Researcher: The target is large ribosomal subunit protein bL21 from Chloroflexota.

Target sequence: MKYAIIQSGGKQYRCEEGTTIEVDRLPVAAGAAHTFTDVLLVADEGNVKVGTPTVAGAQVTATALEEFKAPKVVAFRYKAKERQRKKRGHRQIYTRLKIEQIAE

Starting nanobody: EVQLVESGGGVVQPGGSLRLSCVASRIIVSKNIMAWYRQTPGNQRDWLATILKSGRLNYADSVKGRFTVSRDNAKNTVYLQMNSLRPEDTALYYCRDLEYDYWGQGTLVTVSS

Structure prediction before any mutation:
């Protein structure tokens, strides 16, 4: 089994070829390719390359599928003030990506 | 099973125009995100254009201003109008449903004098 760990937007994601992931919004149009070069780890059939901080020469190529908004997060609000929290409670936008290739 | 069938490819001189068609079955093009790609031998498929469910359009920089994507919902068809064609536009052109990841079999465009 081959997989990689990438960093995007301060978060880390596990990627396997042919699977989808949902990341914090990226400036990429639906259908367009996106390449991650911040690859922290690549594992292939038990062989593991660990980055310091990234694995040199490694890339993860993906196709953007769509953007979507998450449902609004409902917190315990009995004590919270309303107007500013509602503005700051904006729905988070995500980009769905299909992982095409993990290159090392 | 979903089928996407491209047509309209052919041989055209540089500076010419072609319109490609992608007829869909078992999906509704206006309820899906539809895109066009092309592929030259030995290379990966390159994204060209996308039409969103809303009708909003996105284009790759390499074709912006020359290619136009549209759809005819009554015919369940997506089109790619290609103008000002160049020899480097020679490729196999594919239609793709992005949500369910279906591809057509492609239609060949050759731009040659």
């Amino acid at each position: 089994m081959k997989y990689a760990i990438i960093q995007s937007g301060g978060k880390q994601y596990r990627c396997e070829e042919g699977t989808t992931i949902e990341v914090d919004r990226l400036p990429v149009a639906a259908g367009a390719a996106h390449t991650f070069t911040d690859v922290l780890l690549v594992a292939d059939e038990g062989n593991v390359k660990v980055g310091t901080p990234t694995v040199a020469g490694a890339q993860v190529t993906a196709t953007a599928l769509e953007e979507f908004k998450a449902p609004k997060v409902v917190a315990f609000r009995y004590k919270a003030k309303e107007r500013q929290r509602k503005k700051r409670g904006h729905r988070q936008i995500y980009t769905r990506l299909k992982i095409e290739q993990i290159a090392e | 099973e979903v089928q996407l069938v491209e047509s309209g490819g052919g041989v055209v001189q540089p500076g010419g125009s072609l319109r490609l068609s992608c007829v869909a079955s078992r999906i509704i093009v206006s309820k899906n995100i539809m895109a066009w790609y092309r592929q030259t031998p030995g290379n990966q498929r390159d994204w060209l254009a996308t039409i969103l469910k809303s009708g909003r359009l996105n284009y790759a920089d390499s074709v912006k201003g020359r290619f136009t994507v549209s759809r005819d919902n009554a015919k369940n068809t997506v089109y790619l109008q290609m103008n000002s064609l160049r020899p480097e536009d020679t490729a196999l052109y594919y239609c793709r449903d992005l949500e369910y990841d279906y591809w057509g079999q492609g239609t060949l465009v050759t731009v040659s004098s």

Modeller: All structures and outcomes here are computed predictions, plausible but untested by experiment.

Researcher: Numbering each chain sequentially, the first step is T50Y in the binder's CDR2. What happens?

Modeller: It is a large predicted loss. T50 rests against target A30 and hydrogen bonds to its backbone, whereas the tyrosine variant has no reliable placement on the target. A short side chain suits such a close approach, and the ring probably crowds the loop while carrying the hydroxyl too far out.

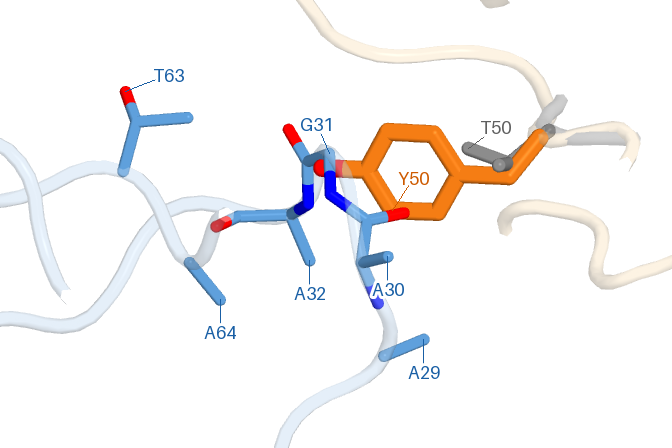
T50Y is overlaid on the earlier pose near target A30 and G31, with the old side chain gray, the new one orange and target residues blue. Each close-up shows one of several predicted models, with close polar atoms joined by dashes; the text counts only contacts that most of the models share.

Researcher: What about R96Q in the binder's CDR3?

Modeller: Computed binding goes down sharply. Binder R96 forms a salt bridge with target E100, although it also lies near the positive target K98. With glutamine, no convincing complex emerges. The bridge seems to be worth more than relief from that repulsion.

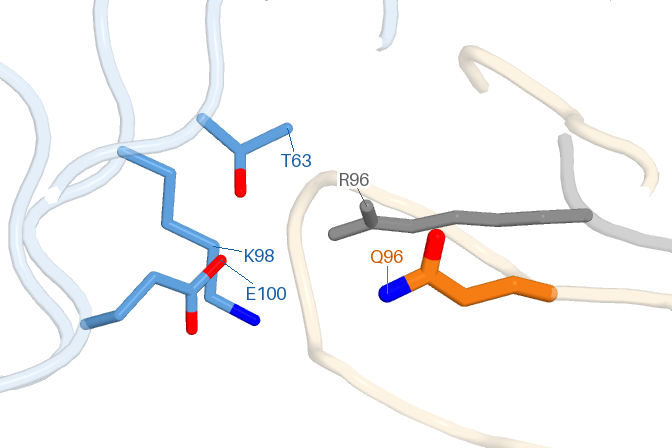
R96Q is shown beside target T63, K98 and E100.

Researcher: And a smaller residue there, R96S?

Modeller: That also ranks far worse than the baseline, and its binding position is uncertain. Serine has neither the charge nor the length to pair with target E100. Two neutral replacements of different sizes now suggest that arginine's charge matters.

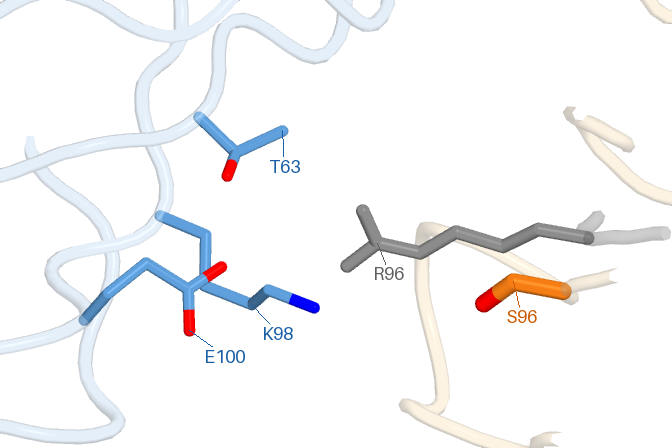
R96S is shown with target T63, K98 and E100.

Researcher: How does L98W in CDR3 fare?

Modeller: It is a much poorer predicted binder. Binder L98 lies against target G31, and the tryptophan variant cannot be placed with confidence. Glycine lets a neighbour come right up to the backbone, so there may be little room for a broad, rigid ring.

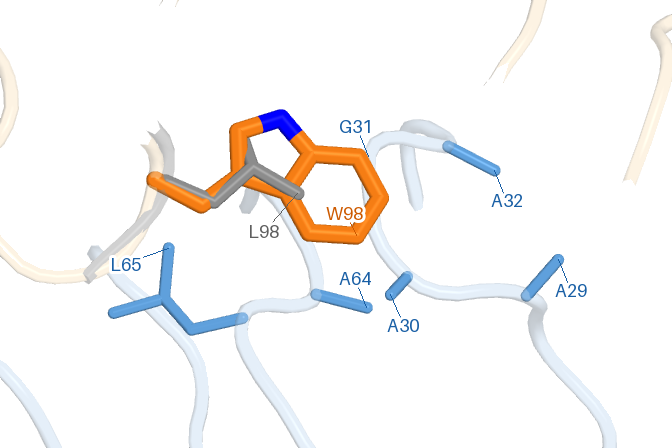
L98W is overlaid on the earlier pose near target A30, G31 and L65.

Researcher: Suppose the binder takes N58F, R96T, L98I and D101N together.

Modeller: The predicted loss is large. In the baseline, N58 touches target A29, L98 touches target G31, and R96 and D101 pair with target E100 and K98 respectively. The variant has no dependable pose. Neutralizing both salt bridges is a plausible cause, but no substitution is isolated.

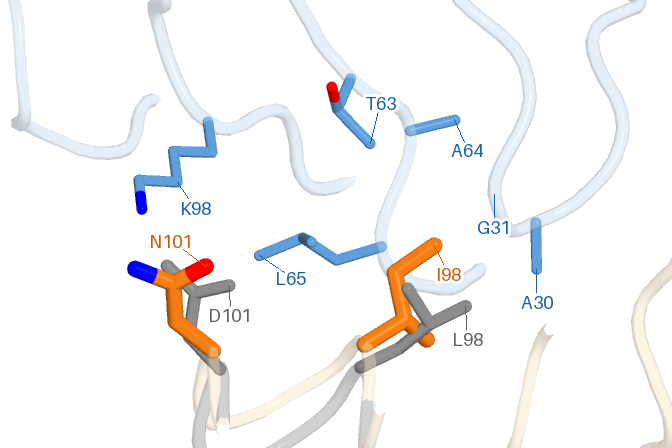
L98I and D101N are overlaid on the earlier pose beside target G31, L65 and K98.

Researcher: What comes of I33L in CDR1, L52F and N58L in CDR2, and D101R in CDR3?

Modeller: The design ranks far worse, with no clear bound arrangement. Beforehand, I33 only grazes target L65 and E66, L52 grazes target A30, and N58 rests on target A29. D101R puts a positive charge where an acid pairs with target K98. That could turn attraction into repulsion, though the other substitutions may contribute.

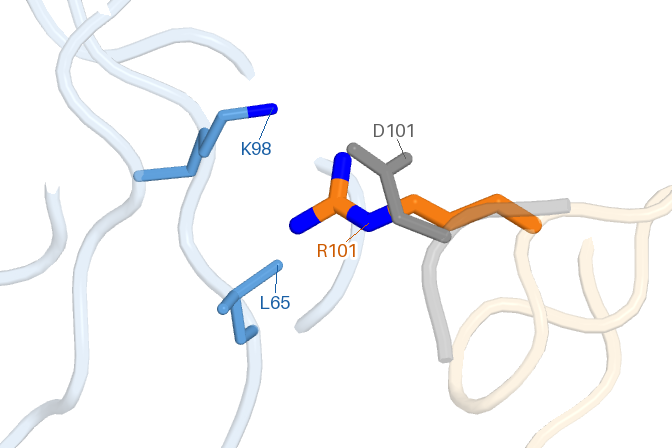
D101R is shown near target L65 and K98.

Researcher: What does L52D do by itself in CDR2?

Modeller: It gives a predicted gain and becomes the baseline. Leucine only brushes target A30, and aspartate makes no lasting contact with the target, so the contacts do not explain the improvement.

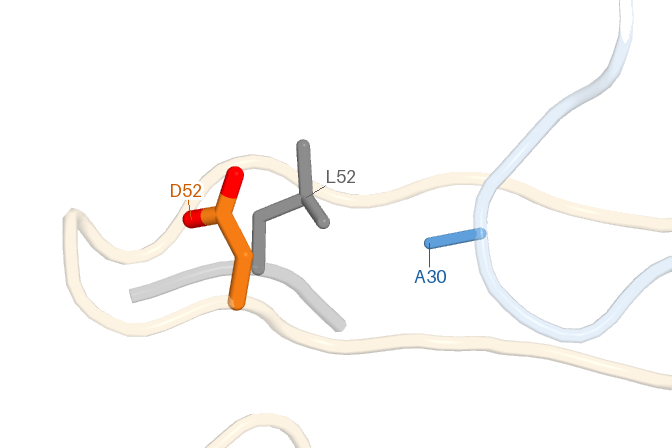
L52D is shown beside target A30.

Researcher: On that binder, what follows from K53R, N58S, E99L and Y100E?

Modeller: Computed binding goes up, and all four join L52D in the baseline. Where K53 hardly reaches target E66, R53 forms a salt bridge with it. E99L removes a negative charge near the same glutamate, leaving a light touch. S58 has less contact with target A29 than asparagine does, and binder position 100 makes no steady contact before or after. Better charge matching around target E66 is a reasonable inference, but the credit belongs to the group.

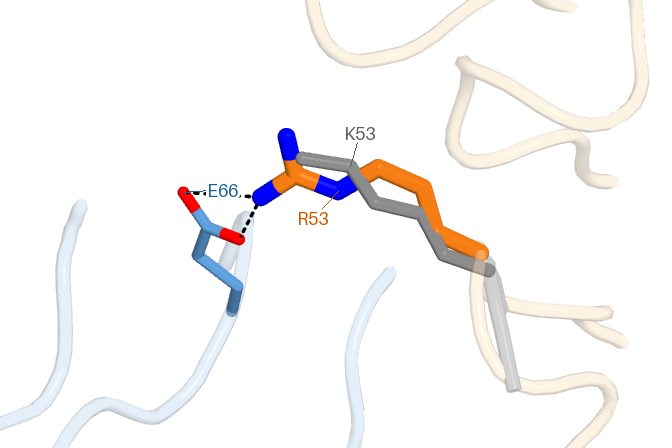
K53R is shown with target E66.

Researcher: How does the binder respond to I33K, S58R, L98I and L99V?

Modeller: With a large predicted loss. In the current baseline, I33 sits against target E66 and L98 against target A30 and G31, while S58 and L99 skim target A29 and E66 respectively. The variant has no trustworthy pose. Added charges or branching nearer the backbone might disturb the fit, but their effects cannot be separated.

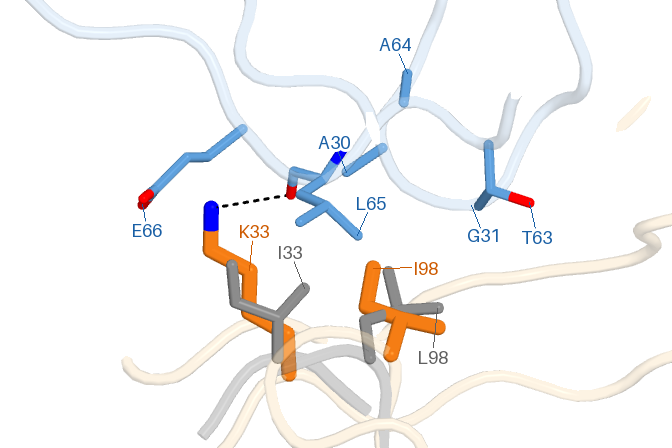
L98I and I33K are shown with target A30, G31 and E66.

Researcher: And the single CDR2 substitution R56N?

Modeller: Computed binding is essentially unchanged, so the baseline keeps R56. Arginine only just reaches target E67, and asparagine has no persistent contact. This peripheral charge appears to contribute little.

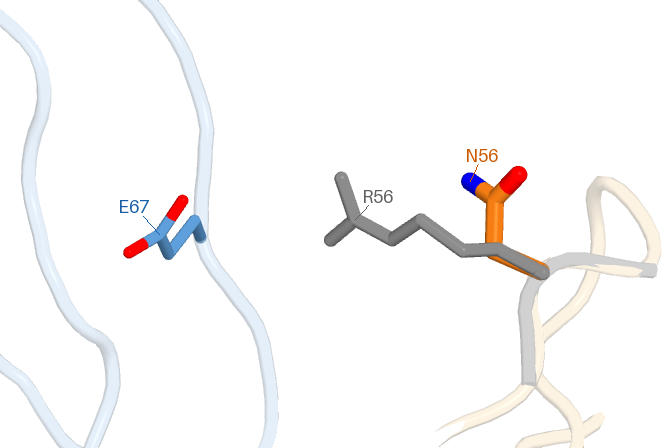
R56N is shown near target E67.

Researcher: This step combines I33F, R56K, S58F and R96H in the binder. Where does it rank?

Modeller: Far worse. F33 extends the packing from target E66 to L65, and F58 covers target A29 and A30. Binder L98 gains contact with target L65, and L99 gains a backbone hydrogen bond to target K98.

However, H96 loses the bridge to target E100, and K56 the faint touch on target E67. Target A30 loses its hydrogen bond with binder W47 and its contact with binder L98. Binder D101 no longer nestles against target K98, and binder R53 approaches the target's own R96, a like charge. The extra packing apparently cannot offset these changes.

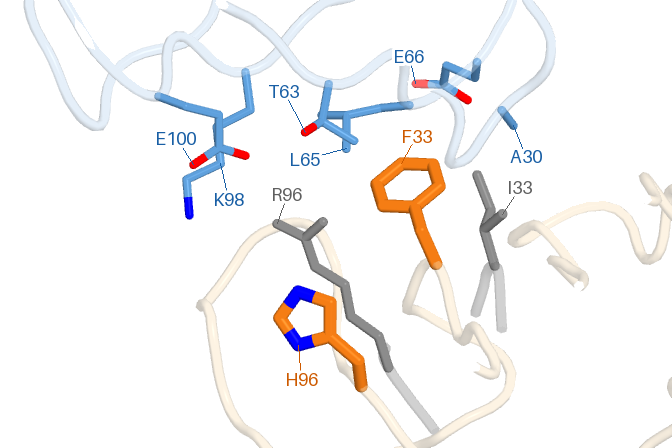
I33F and R96H are shown with target L65, E66, K98 and E100.

Researcher: What about a binder with T50R, R56K, R96L and L98I?

Modeller: Computed binding falls steeply, and the model settles on no reliable complex. These substitutions remove the threonine hydroxyl at target A30 and the charge facing target E100, reshape the side chain on target G31, and alter the marginal contact with target E67. The earlier single substitutions make positions 50 and 96 likely suspects.

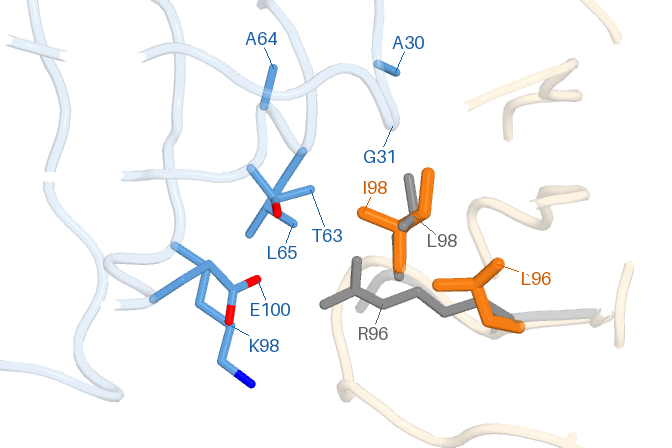
L98I and R96L are overlaid on the earlier pose near target G31, K98 and E100.

Researcher: What is the effect of I33R alone in CDR1?

Modeller: It makes a much poorer predicted binder. Arginine keeps isoleucine's packing against target E66 and even adds a salt bridge to it, so the contacts do not account for the result. Binder R53 already pairs with that glutamate in the baseline, and a second arginine might crowd the area, but that is conjecture.

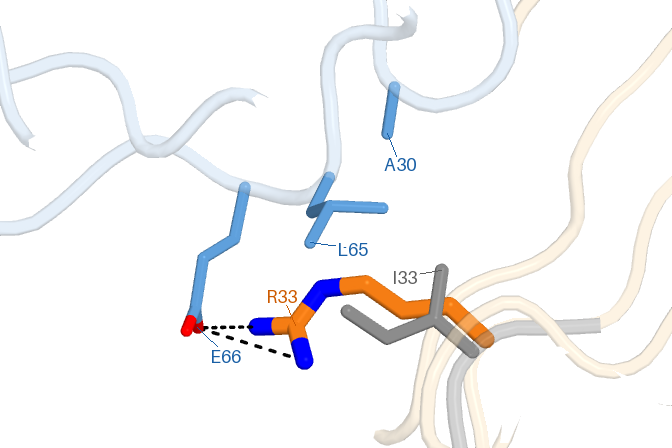
I33R is shown beside target A30, L65 and E66.

Researcher: How do binder substitutions R53H, R56D, R96K and L99Y work out?

Modeller: They bring a large predicted loss and leave the binding position unresolved. Histidine is shorter and mostly neutral, so it probably cannot maintain the bridge to target E66. D56 puts an acid near target E67, and Y99 adds bulk near target E66. Lysine retains the charge at position 96, but this combination cannot tell us whether it could stand in for arginine.

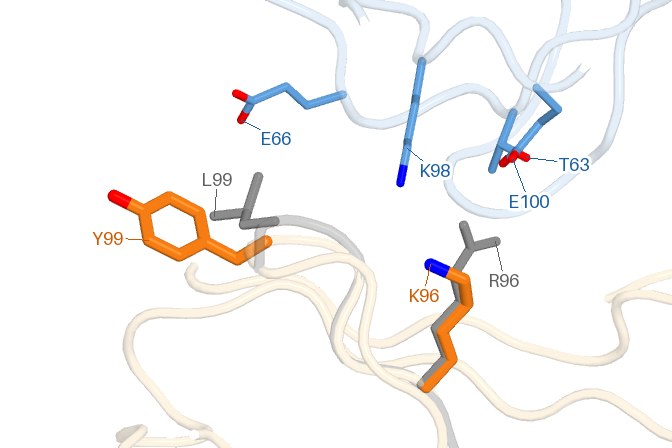
L99Y and R96K are overlaid on the earlier pose with target E66, K98 and E100.

Researcher: And if the binder carries I33L, L98V, L99K and D101Y?

Modeller: It ranks far below the baseline. Position 33 shifts from target E66 to A30 and L65. V98 keeps target G31 but loses A30, and K99 lightly touches target L65 and K98. Binder V98 and E100 gain backbone hydrogen bonds to target K98. Y101 lies against target G18 and K98 and bonds to the G18 backbone.

Meanwhile, the salt bridge to target K98 disappears, as does the bond from binder W47 to target A30. Those may matter more than the new contacts, though no single cause is established.

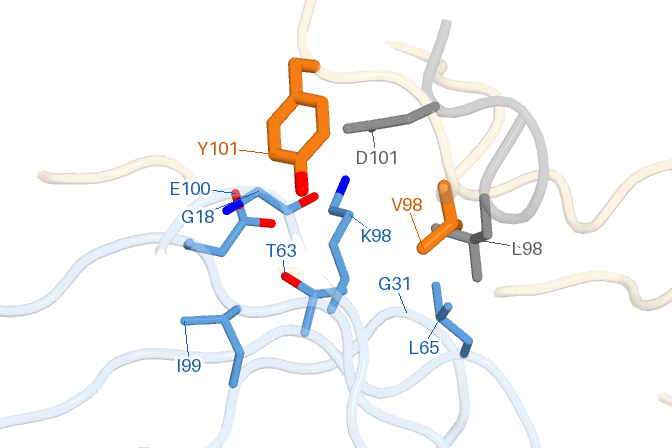
L98V and D101Y are shown with target G18, G31 and K98.

Researcher: What do I33Y, R96T, L99K and D101Q do to the binder?

Modeller: Computed binding goes down a long way. Y33 sits against target L65 and E66 and hydrogen bonds to E66, K99 makes a backbone hydrogen bond to target K98, and L98 picks up target L65. Yet T96 has no steady contact and Q101 merely grazes target E100. Both CDR3 salt bridges are gone, and the added hydrogen bonds seem unable to replace them.

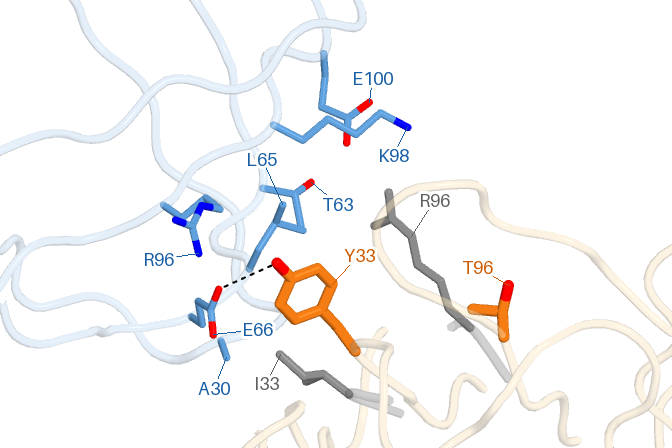
I33Y and R96T are shown with target L65, E66, K98 and E100.

Researcher: Which design is best overall?

Modeller: The one carrying L52D, K53R, N58S, E99L and Y100E. It ranks far better than the start, and its predicted interface is moderately confident.

Final sequence: EVQLVESGGGVVQPGGSLRLSCVASRIIVSKNIMAWYRQTPGNQRDWLATIDRSGRLSYADSVKGRFTVSRDNAKNTVYLQMNSLRPEDTALYYCRDLLEDYWGQGTLVTVSS

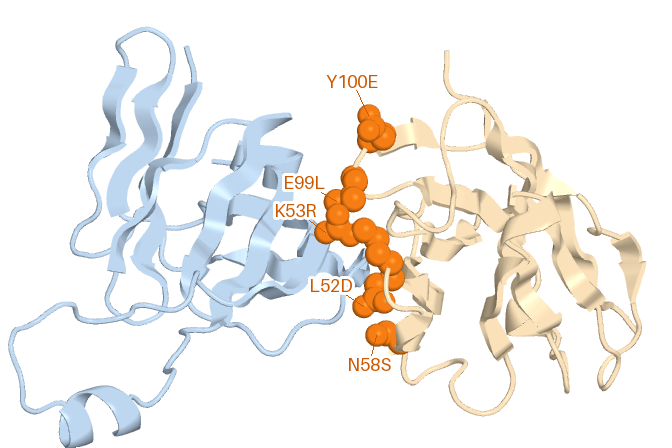
The final complex shows the target in pale blue and the binder in pale orange, with side chains that differ from the start as orange spheres.

Researcher: So what does this target want from a binder?

Modeller: The predictions favor a close fit over target A29 to A32, where small residues leave the backbone accessible. The binder's framework aromatics Y37 and W47 pack there and hydrogen bond to that backbone, alongside a short hydroxyl side chain at 50 and leucine at 98. Beside this patch, they favor matched charges: binder R96 with target E100, binder D101 with target K98, and binder R53 with target E66, accompanied by nonpolar I33 and L99. Of those pairs, only R96 is supported by single substitutions. Aspartate is also preferred over leucine at binder position 52, for no evident contact reason.

The predictions argue against large rings at binder positions 50 and 98, neutral residues at 96 and arginine at 33. Less certainly, they disfavor an acid at 99 or losing the acid at 101. They favor preserving the backbone contacts and existing salt bridges over trading them for extra packing or hydrogen bonds.